# Minibinder design against gas vesicle protein G1

The target was gas vesicle protein G1 from Halobacterium salinarum.

Target sequence: MFIIDDLFVSPFFSLLDILQTMALDEMYDTKSIRDDIKENQLLYEVGERSDEEYQQRKQALESQLEMAEQVQEQMRDRMEVKK

Starting binder: SEEAARHAVRALKRVIRKGVRFAKRNGISKKELKRALRELYNIFRRMHGNPMTEAEFERDVEAAFAAN

The predicted pose of the binder on its target:
Amino acid sequence: MFIIDDLFVSPFFSLLDILQTMALDEMYDTKSIRDDIKENQLLYEVGERSDEEYQQRKQALESQLEMAEQVQEQMRDRMEVKK
Amino acid sequence: SEEAARHAVRALKRVIRKGVRFAKRNGISKKELKRALRELYNIFRRMHGNPMTEAEFERDVEAAFAAN
């Protein structure tokens, strides 16, 4: 589950990076957000959600996904640059 | 935004618990883990406001150590 072997070789300074990665995974779970977006669309298409509820949830979820994707890209770029 | 704040609090609480378990498995001292968690808490505060009080943060950290 964890790719920890490289961190055991790394100095203590990697601890904060490990915790930040855990936090980003917990906070910016893009898979879960994408699943919620798909569910909102499906429920709207089958008539289970009103236009207003659909648009409100869509706007909130897309904003959350955009932020989560930006954060994950920044983490990916930071790790590549630091190497 | 209220949804994002609630999400940030849940995420931070989970990371405190996972971080303590990680530290115990890897022989990282309580002092060094608390310092790293403090830095993470400061980052969350800057990005999302104050997701939990200082007192609540300290209590969650101590509870996580007591549980493991």

Nothing was measured; all structures and effects on binding were computed predictions.

## Design 1: arginine 14 to lysine, histidine 48 to leucine, alanine 55 to glutamate

The calculation rated this design level with the start, which remained the running best. Lys14, in the binder's first helix, kept the salt bridge to target Glu26. In the second helix, Leu48 touched target Met67, giving up histidine's contact with Met27 and hydrogen bond to Tyr28. Position 55 stayed off the interface.

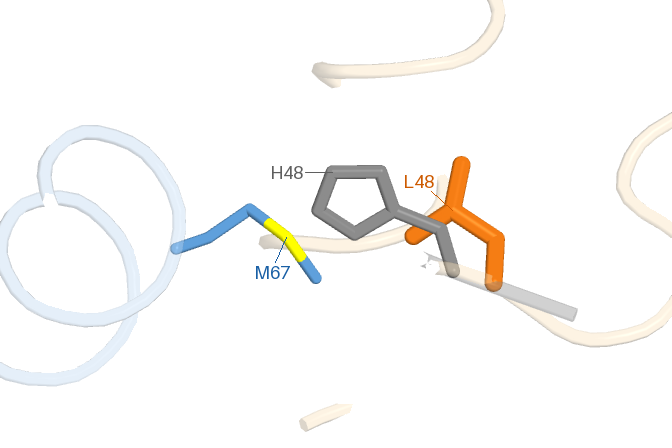
Histidine 48 to leucine beside target Met67, with the old side chain gray, the new one orange and the target blue. These views use one predicted model apiece and draw its polar contacts as dashes; the text counts only contacts that most of the models share.

## Design 2: arginine 14 to lysine

Alone, this change made no appreciable predicted difference and was dropped. Both side chains are long and positive, and both formed a salt bridge with target Glu26.

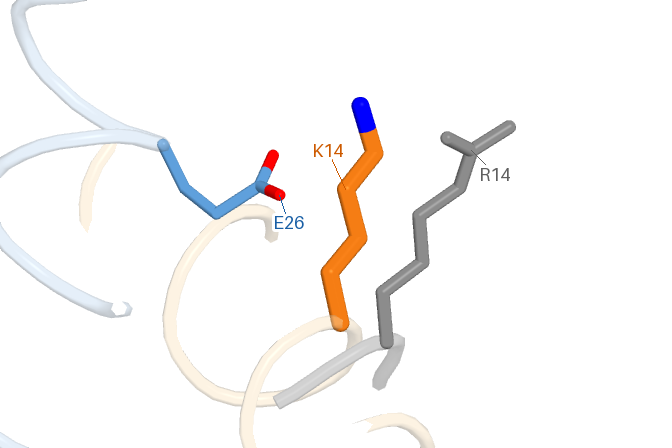
Arginine 14 to lysine beside target Glu26.

## Design 3: leucine 40 to phenylalanine

Phenylalanine was favored by the calculation, giving a new running best. From the second helix, it met the same target residues as leucine (Leu19, Gln20 and Ala23), but its larger ring may have filled this mostly nonpolar patch better. Elsewhere, binder Ile43 reached target Leu16, and binder Glu3 paired with target Arg57.

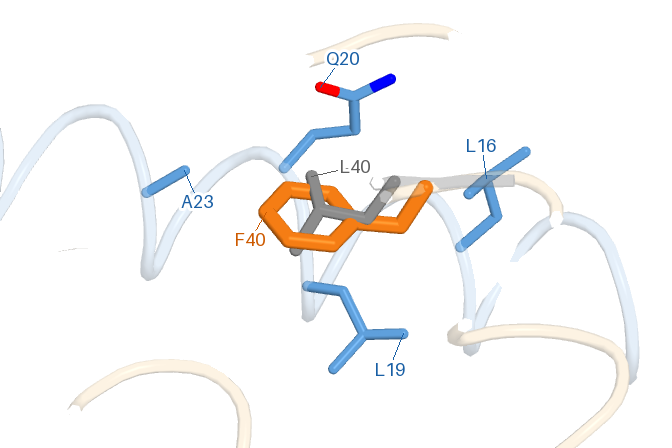
Leucine 40 to phenylalanine among target Leu16, Leu19, Gln20 and Ala23.

## Design 4: alanine 8 to isoleucine, phenylalanine 40 to leucine, threonine 53 to aspartate

This combination was disfavored and set aside. Binder Ile8 kept target Met27 and added Met67, but Leu40 no longer reached target Gln20, and binder His7 lost its hold on Met27. Loop position 53 stayed off the interface. Removing the ring plausibly contributed, though the three effects were not separated.

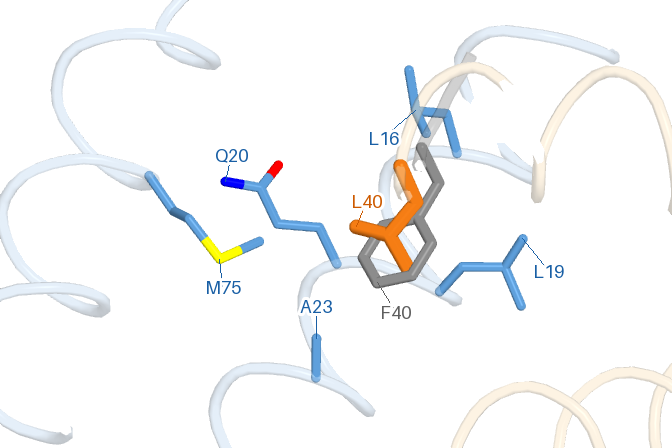
Phenylalanine 40 to leucine among target Leu16, Leu19, Gln20, Ala23 and Met75.

## Design 5: glutamate 3 to tyrosine, arginine 6 to tryptophan, leucine 33 to isoleucine

The calculation strongly favored this design, and all three changes were carried forward. In the first helix, Tyr3 gave up glutamate's salt bridge to target Arg57, instead hydrogen-bonding to target Asp36 and lying against Ala60, Leu61 and Gln64. Tyrosine suits such a mixed surface, offering both a broad ring and a polar tip.

Binder Trp6 only grazed Asp36, but it removed a positive charge near Arg57, possibly relieving repulsion. Binder Ile33 touched target Leu15 as leucine had. The contacts pointed toward positions 3 and 6 without isolating either.

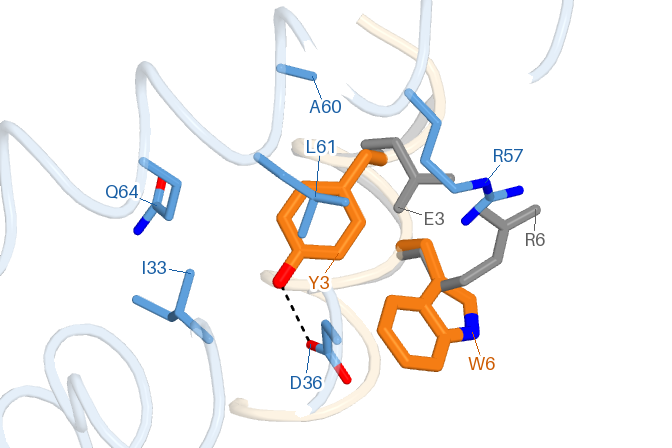
Glutamate 3 to tyrosine and arginine 6 to tryptophan near target Asp36, Arg57, Ala60, Leu61 and Gln64.

## Design 6: histidine 7 to arginine, arginine 35 to lysine, phenylalanine 40 to leucine

The prediction hardly moved, so the running best stood. Binder Arg7 kept histidine's contacts and added others, including hydrogen bonds to target Ser32 and the Glu26 backbone and a salt bridge to Asp36. Binder Arg10 switched from Asp36 to Glu26. Lys35 still met target Phe12, while Leu40 lost target Ala23. Gains and losses may have cancelled.

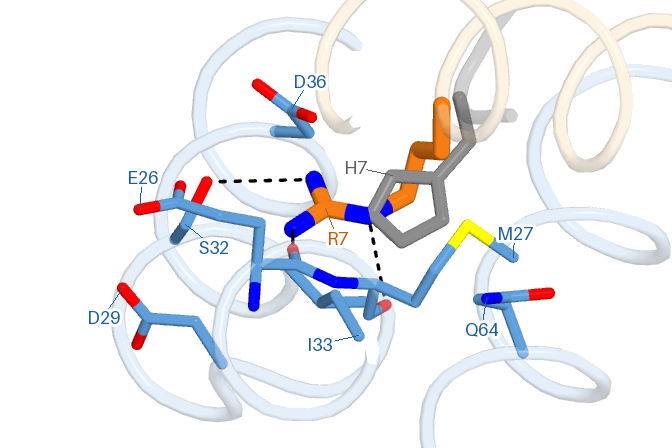
Histidine 7 to arginine near target Glu26, Met27, Ser32, Asp36 and Gln64.

## Design 7: tyrosine 3 to glutamate, arginine 10 to lysine, phenylalanine 40 to leucine

These changes were heavily disfavored and discarded. Binder Glu3 regained target Arg57 but lost all of tyrosine's contacts, and Lys10 did not maintain arginine's salt bridge to target Asp36. Leu40 kept the ring's three partners. Since Leu40 was also present in the neutral design 6, the losses at positions 3 and 10 seemed the likelier cause.

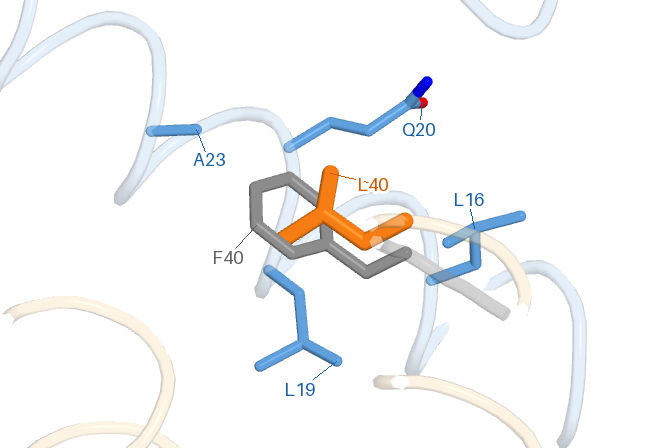
Phenylalanine 40 to leucine beside target Leu16, Leu19, Gln20 and Ala23.

## Design 8: histidine 7 to leucine

Leucine was neither favored nor disfavored, and histidine stayed. Binder Leu7 still rested against target Met27 and Gln64, but its side chain could not hydrogen-bond to the Met27 backbone. That bond was apparently dispensable here, or offset by nonpolar contact.

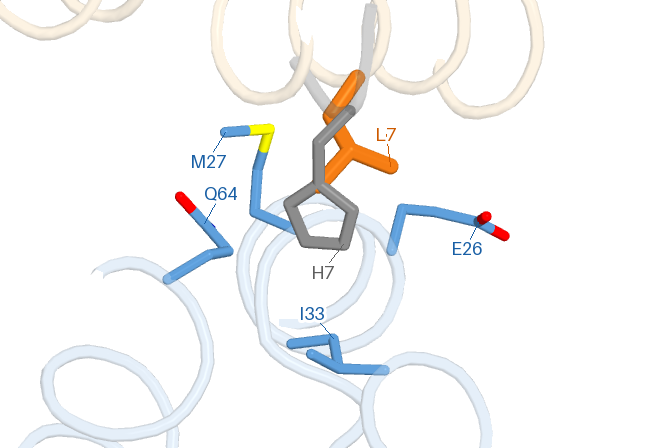
Histidine 7 to leucine near target Glu26, Met27, Ile33 and Gln64.

## Design 9: tryptophan 6 to arginine, alanine 8 to serine, histidine 48 to leucine

The calculation strongly disfavored this set, and none of it was kept. Ser8 and Leu48 met target Met27 much as their predecessors had, while Arg6 found no lasting partner. Binder Tyr3 lost target Asp36, and binder His7 lost its backbone hydrogen bond. Trp6 may have supported these first-helix neighbors, although the other changes could share responsibility.

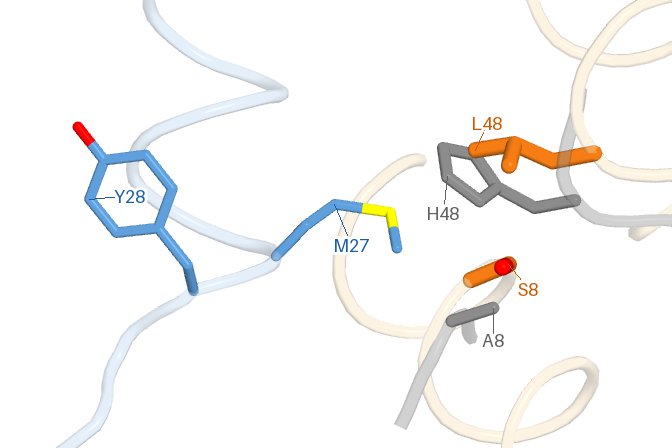
Histidine 48 to leucine and alanine 8 to serine near target Met27 and Tyr28.

## Design 10: arginine 35 to methionine

This design came out even with the running best and was not adopted. In the second helix, arginine had leaned on target Phe12, whereas methionine only brushed it, suggesting that this contact mattered little.

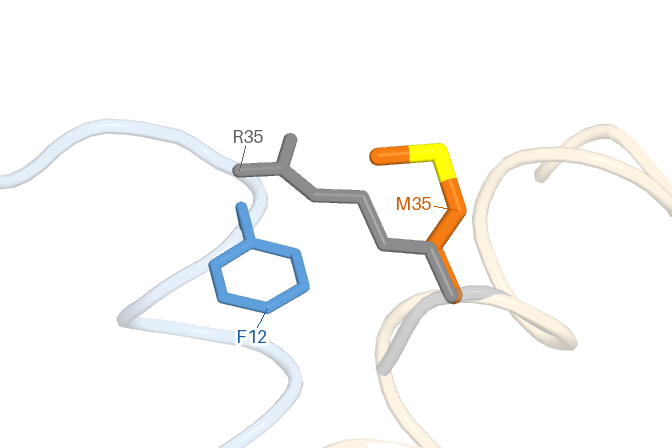
Arginine 35 to methionine beside target Phe12.

## Design 11: arginine 14 to asparagine, leucine 37 to glycine, isoleucine 43 to methionine

Slightly favored by the calculation, this design became the running best. Binder Asn14 replaced the salt bridge to target Glu26 with a hydrogen bond. In the second helix, Gly37 surrendered most contact with target Leu19, while the longer, flexible Met43 kept target Leu16 and added Gln20. That reach may have helped, but no change was tested alone.

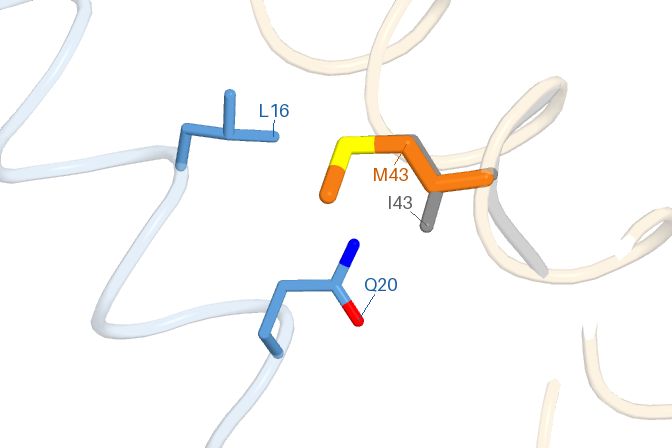
Isoleucine 43 to methionine beside target Leu16 and Gln20.

## Design 12: phenylalanine 22 to methionine, threonine 53 to serine, aspartate 60 to glutamate

The trio was mildly disfavored and left behind. In the first helix, Phe22 had spanned target Leu15 and Ile18, but methionine reached only Ile18. Binder positions 53 and 60 made no lasting target contact, so reduced hydrophobic coverage was a plausible explanation.

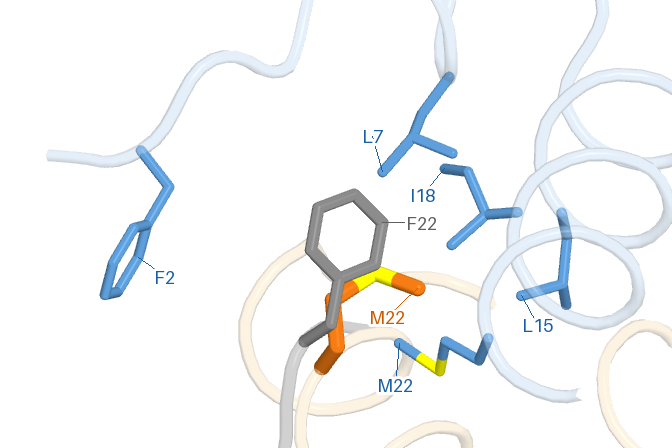
Phenylalanine 22 to methionine near target Phe2, Leu7, Leu15, Ile18 and Met22.

## Design 13: asparagine 14 to lysine, isoleucine 33 to leucine, phenylalanine 40 to leucine

This design was sharply disfavored, leaving the running best unchanged. The old residues had met target Glu26, Leu15 (faintly) and the patch around Leu19, respectively. The altered binder could not be placed reliably on the target, so contacts could not explain the result.

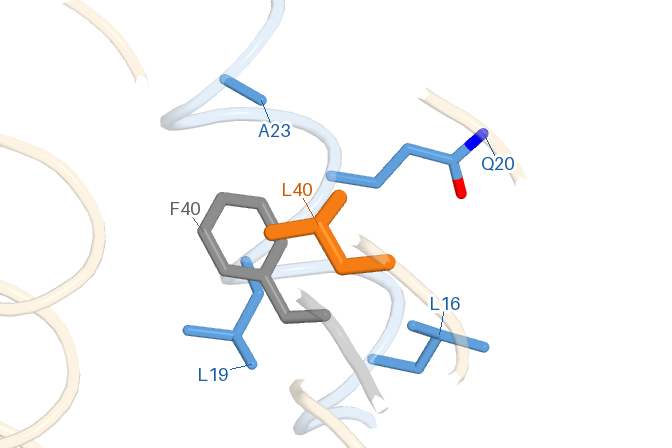
Phenylalanine 40 to leucine with target Leu16, Leu19, Gln20 and Ala23.

## Design 14: methionine 47 to glutamine

The calculation was indifferent to this change, which was not retained. Met47, in the binder's second helix, had no regular partner, and glutamine merely skimmed target Gln20, consistent with a peripheral position.

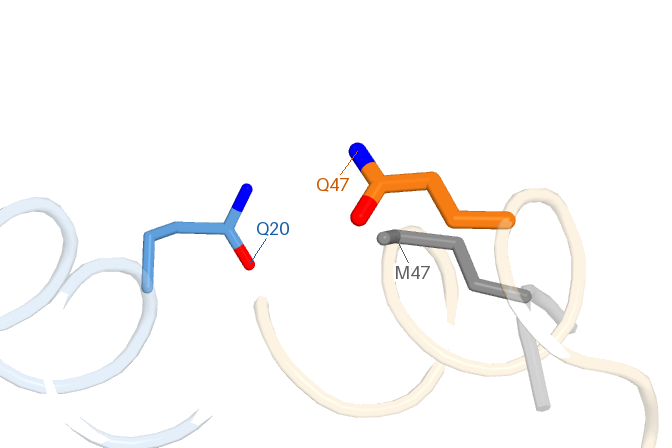
Methionine 47 to glutamine near target Gln20.

## Design 15: glutamate 54 to aspartate

The predicted outcome was essentially unchanged, and glutamate remained. Neither acidic side chain engaged the target from this spot in the third helix.

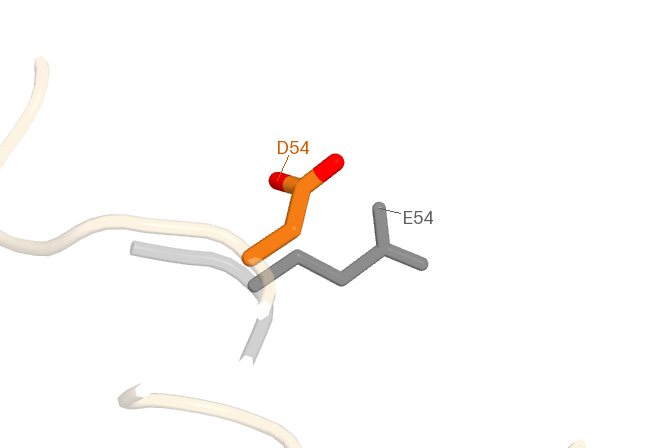
Glutamate 54 to aspartate, with no target residue close enough to show.

## Design 16: isoleucine 28 to leucine, arginine 35 to tryptophan, alanine 36 to tyrosine

The calculation disfavored these changes by a wide margin, and they were dropped. In the loop, Leu28 lost target Leu15. Trp35 left target Phe12 for Met1, Ile4, Asp5 and Phe8. Tyr36 kept alanine's partners and added target Leu19, plus hydrogen bonds to the Leu15 and Leu16 backbone.

Farther away, however, binder Tyr3 lost target Asp36 and Leu61. The bulky rings may have shifted the binder, gaining local contacts at the expense of more valuable ones.

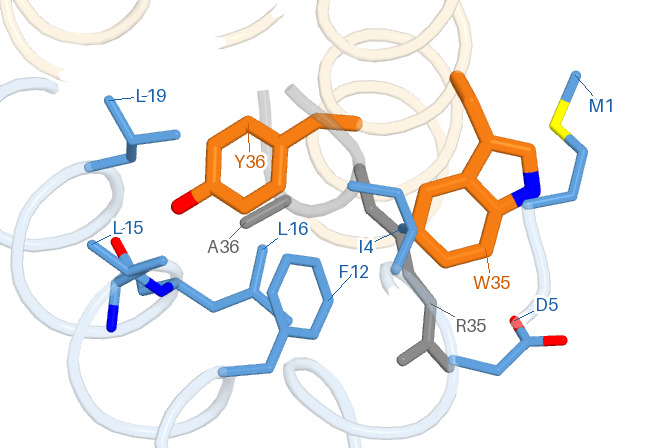
Alanine 36 to tyrosine and arginine 35 to tryptophan near target Met1, Ile4, Asp5, Phe12, Leu15, Leu16 and Leu19.

## The overall best design

Design 11 was the overall best, strongly favored over the start, with a moderately confident predicted interface. It carried Phe40 from design 3; Tyr3, Trp6 and Ile33 from design 5; and its own Asn14, Gly37 and Met43.

Final binder: SEYAAWHAVRALKNVIRKGVRFAKRNGISKKEIKRAGREFYNMFRRMHGNPMTEAEFERDVEAAFAAN

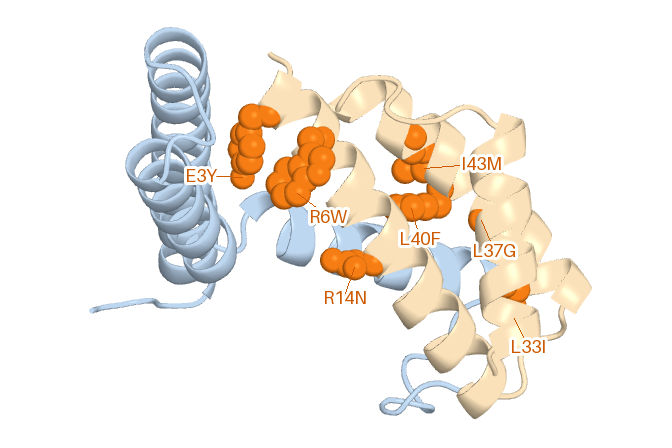
The final complex, with the target pale blue, the binder pale orange and side chains that differ from the start as orange spheres.

## What this target wants from a binder

The predictions favored hydrophobic coverage of the target's helical face from Phe12 to Met27. Binder Phe40, over target Leu19, Gln20 and Ala23, was the only improvement isolated by a single change. Binder Phe22, Ile28, Met43 and Phe44 extended that coverage.

The largest predicted gain came in a design with aromatic residues at binder positions 3 and 6, where Tyr3 bridged target Asp36 and the surface around Leu61. Binder Arg10 supplied a positive partner for Asp36, while Lys18 and a hydrogen-bond donor at position 14 met target Glu26. Binder positions 7, 35, 47 and 54 tolerated the single changes tried.

The predictions argued against combinations that restored glutamate at 3 or arginine at 6, removed the ring at 22, or crowded 35 and 36 with large rings, and usually against those restoring leucine at 40. Above all, they favored keeping binder Tyr3 against target Asp36: every design that lost this contact was strongly disfavored.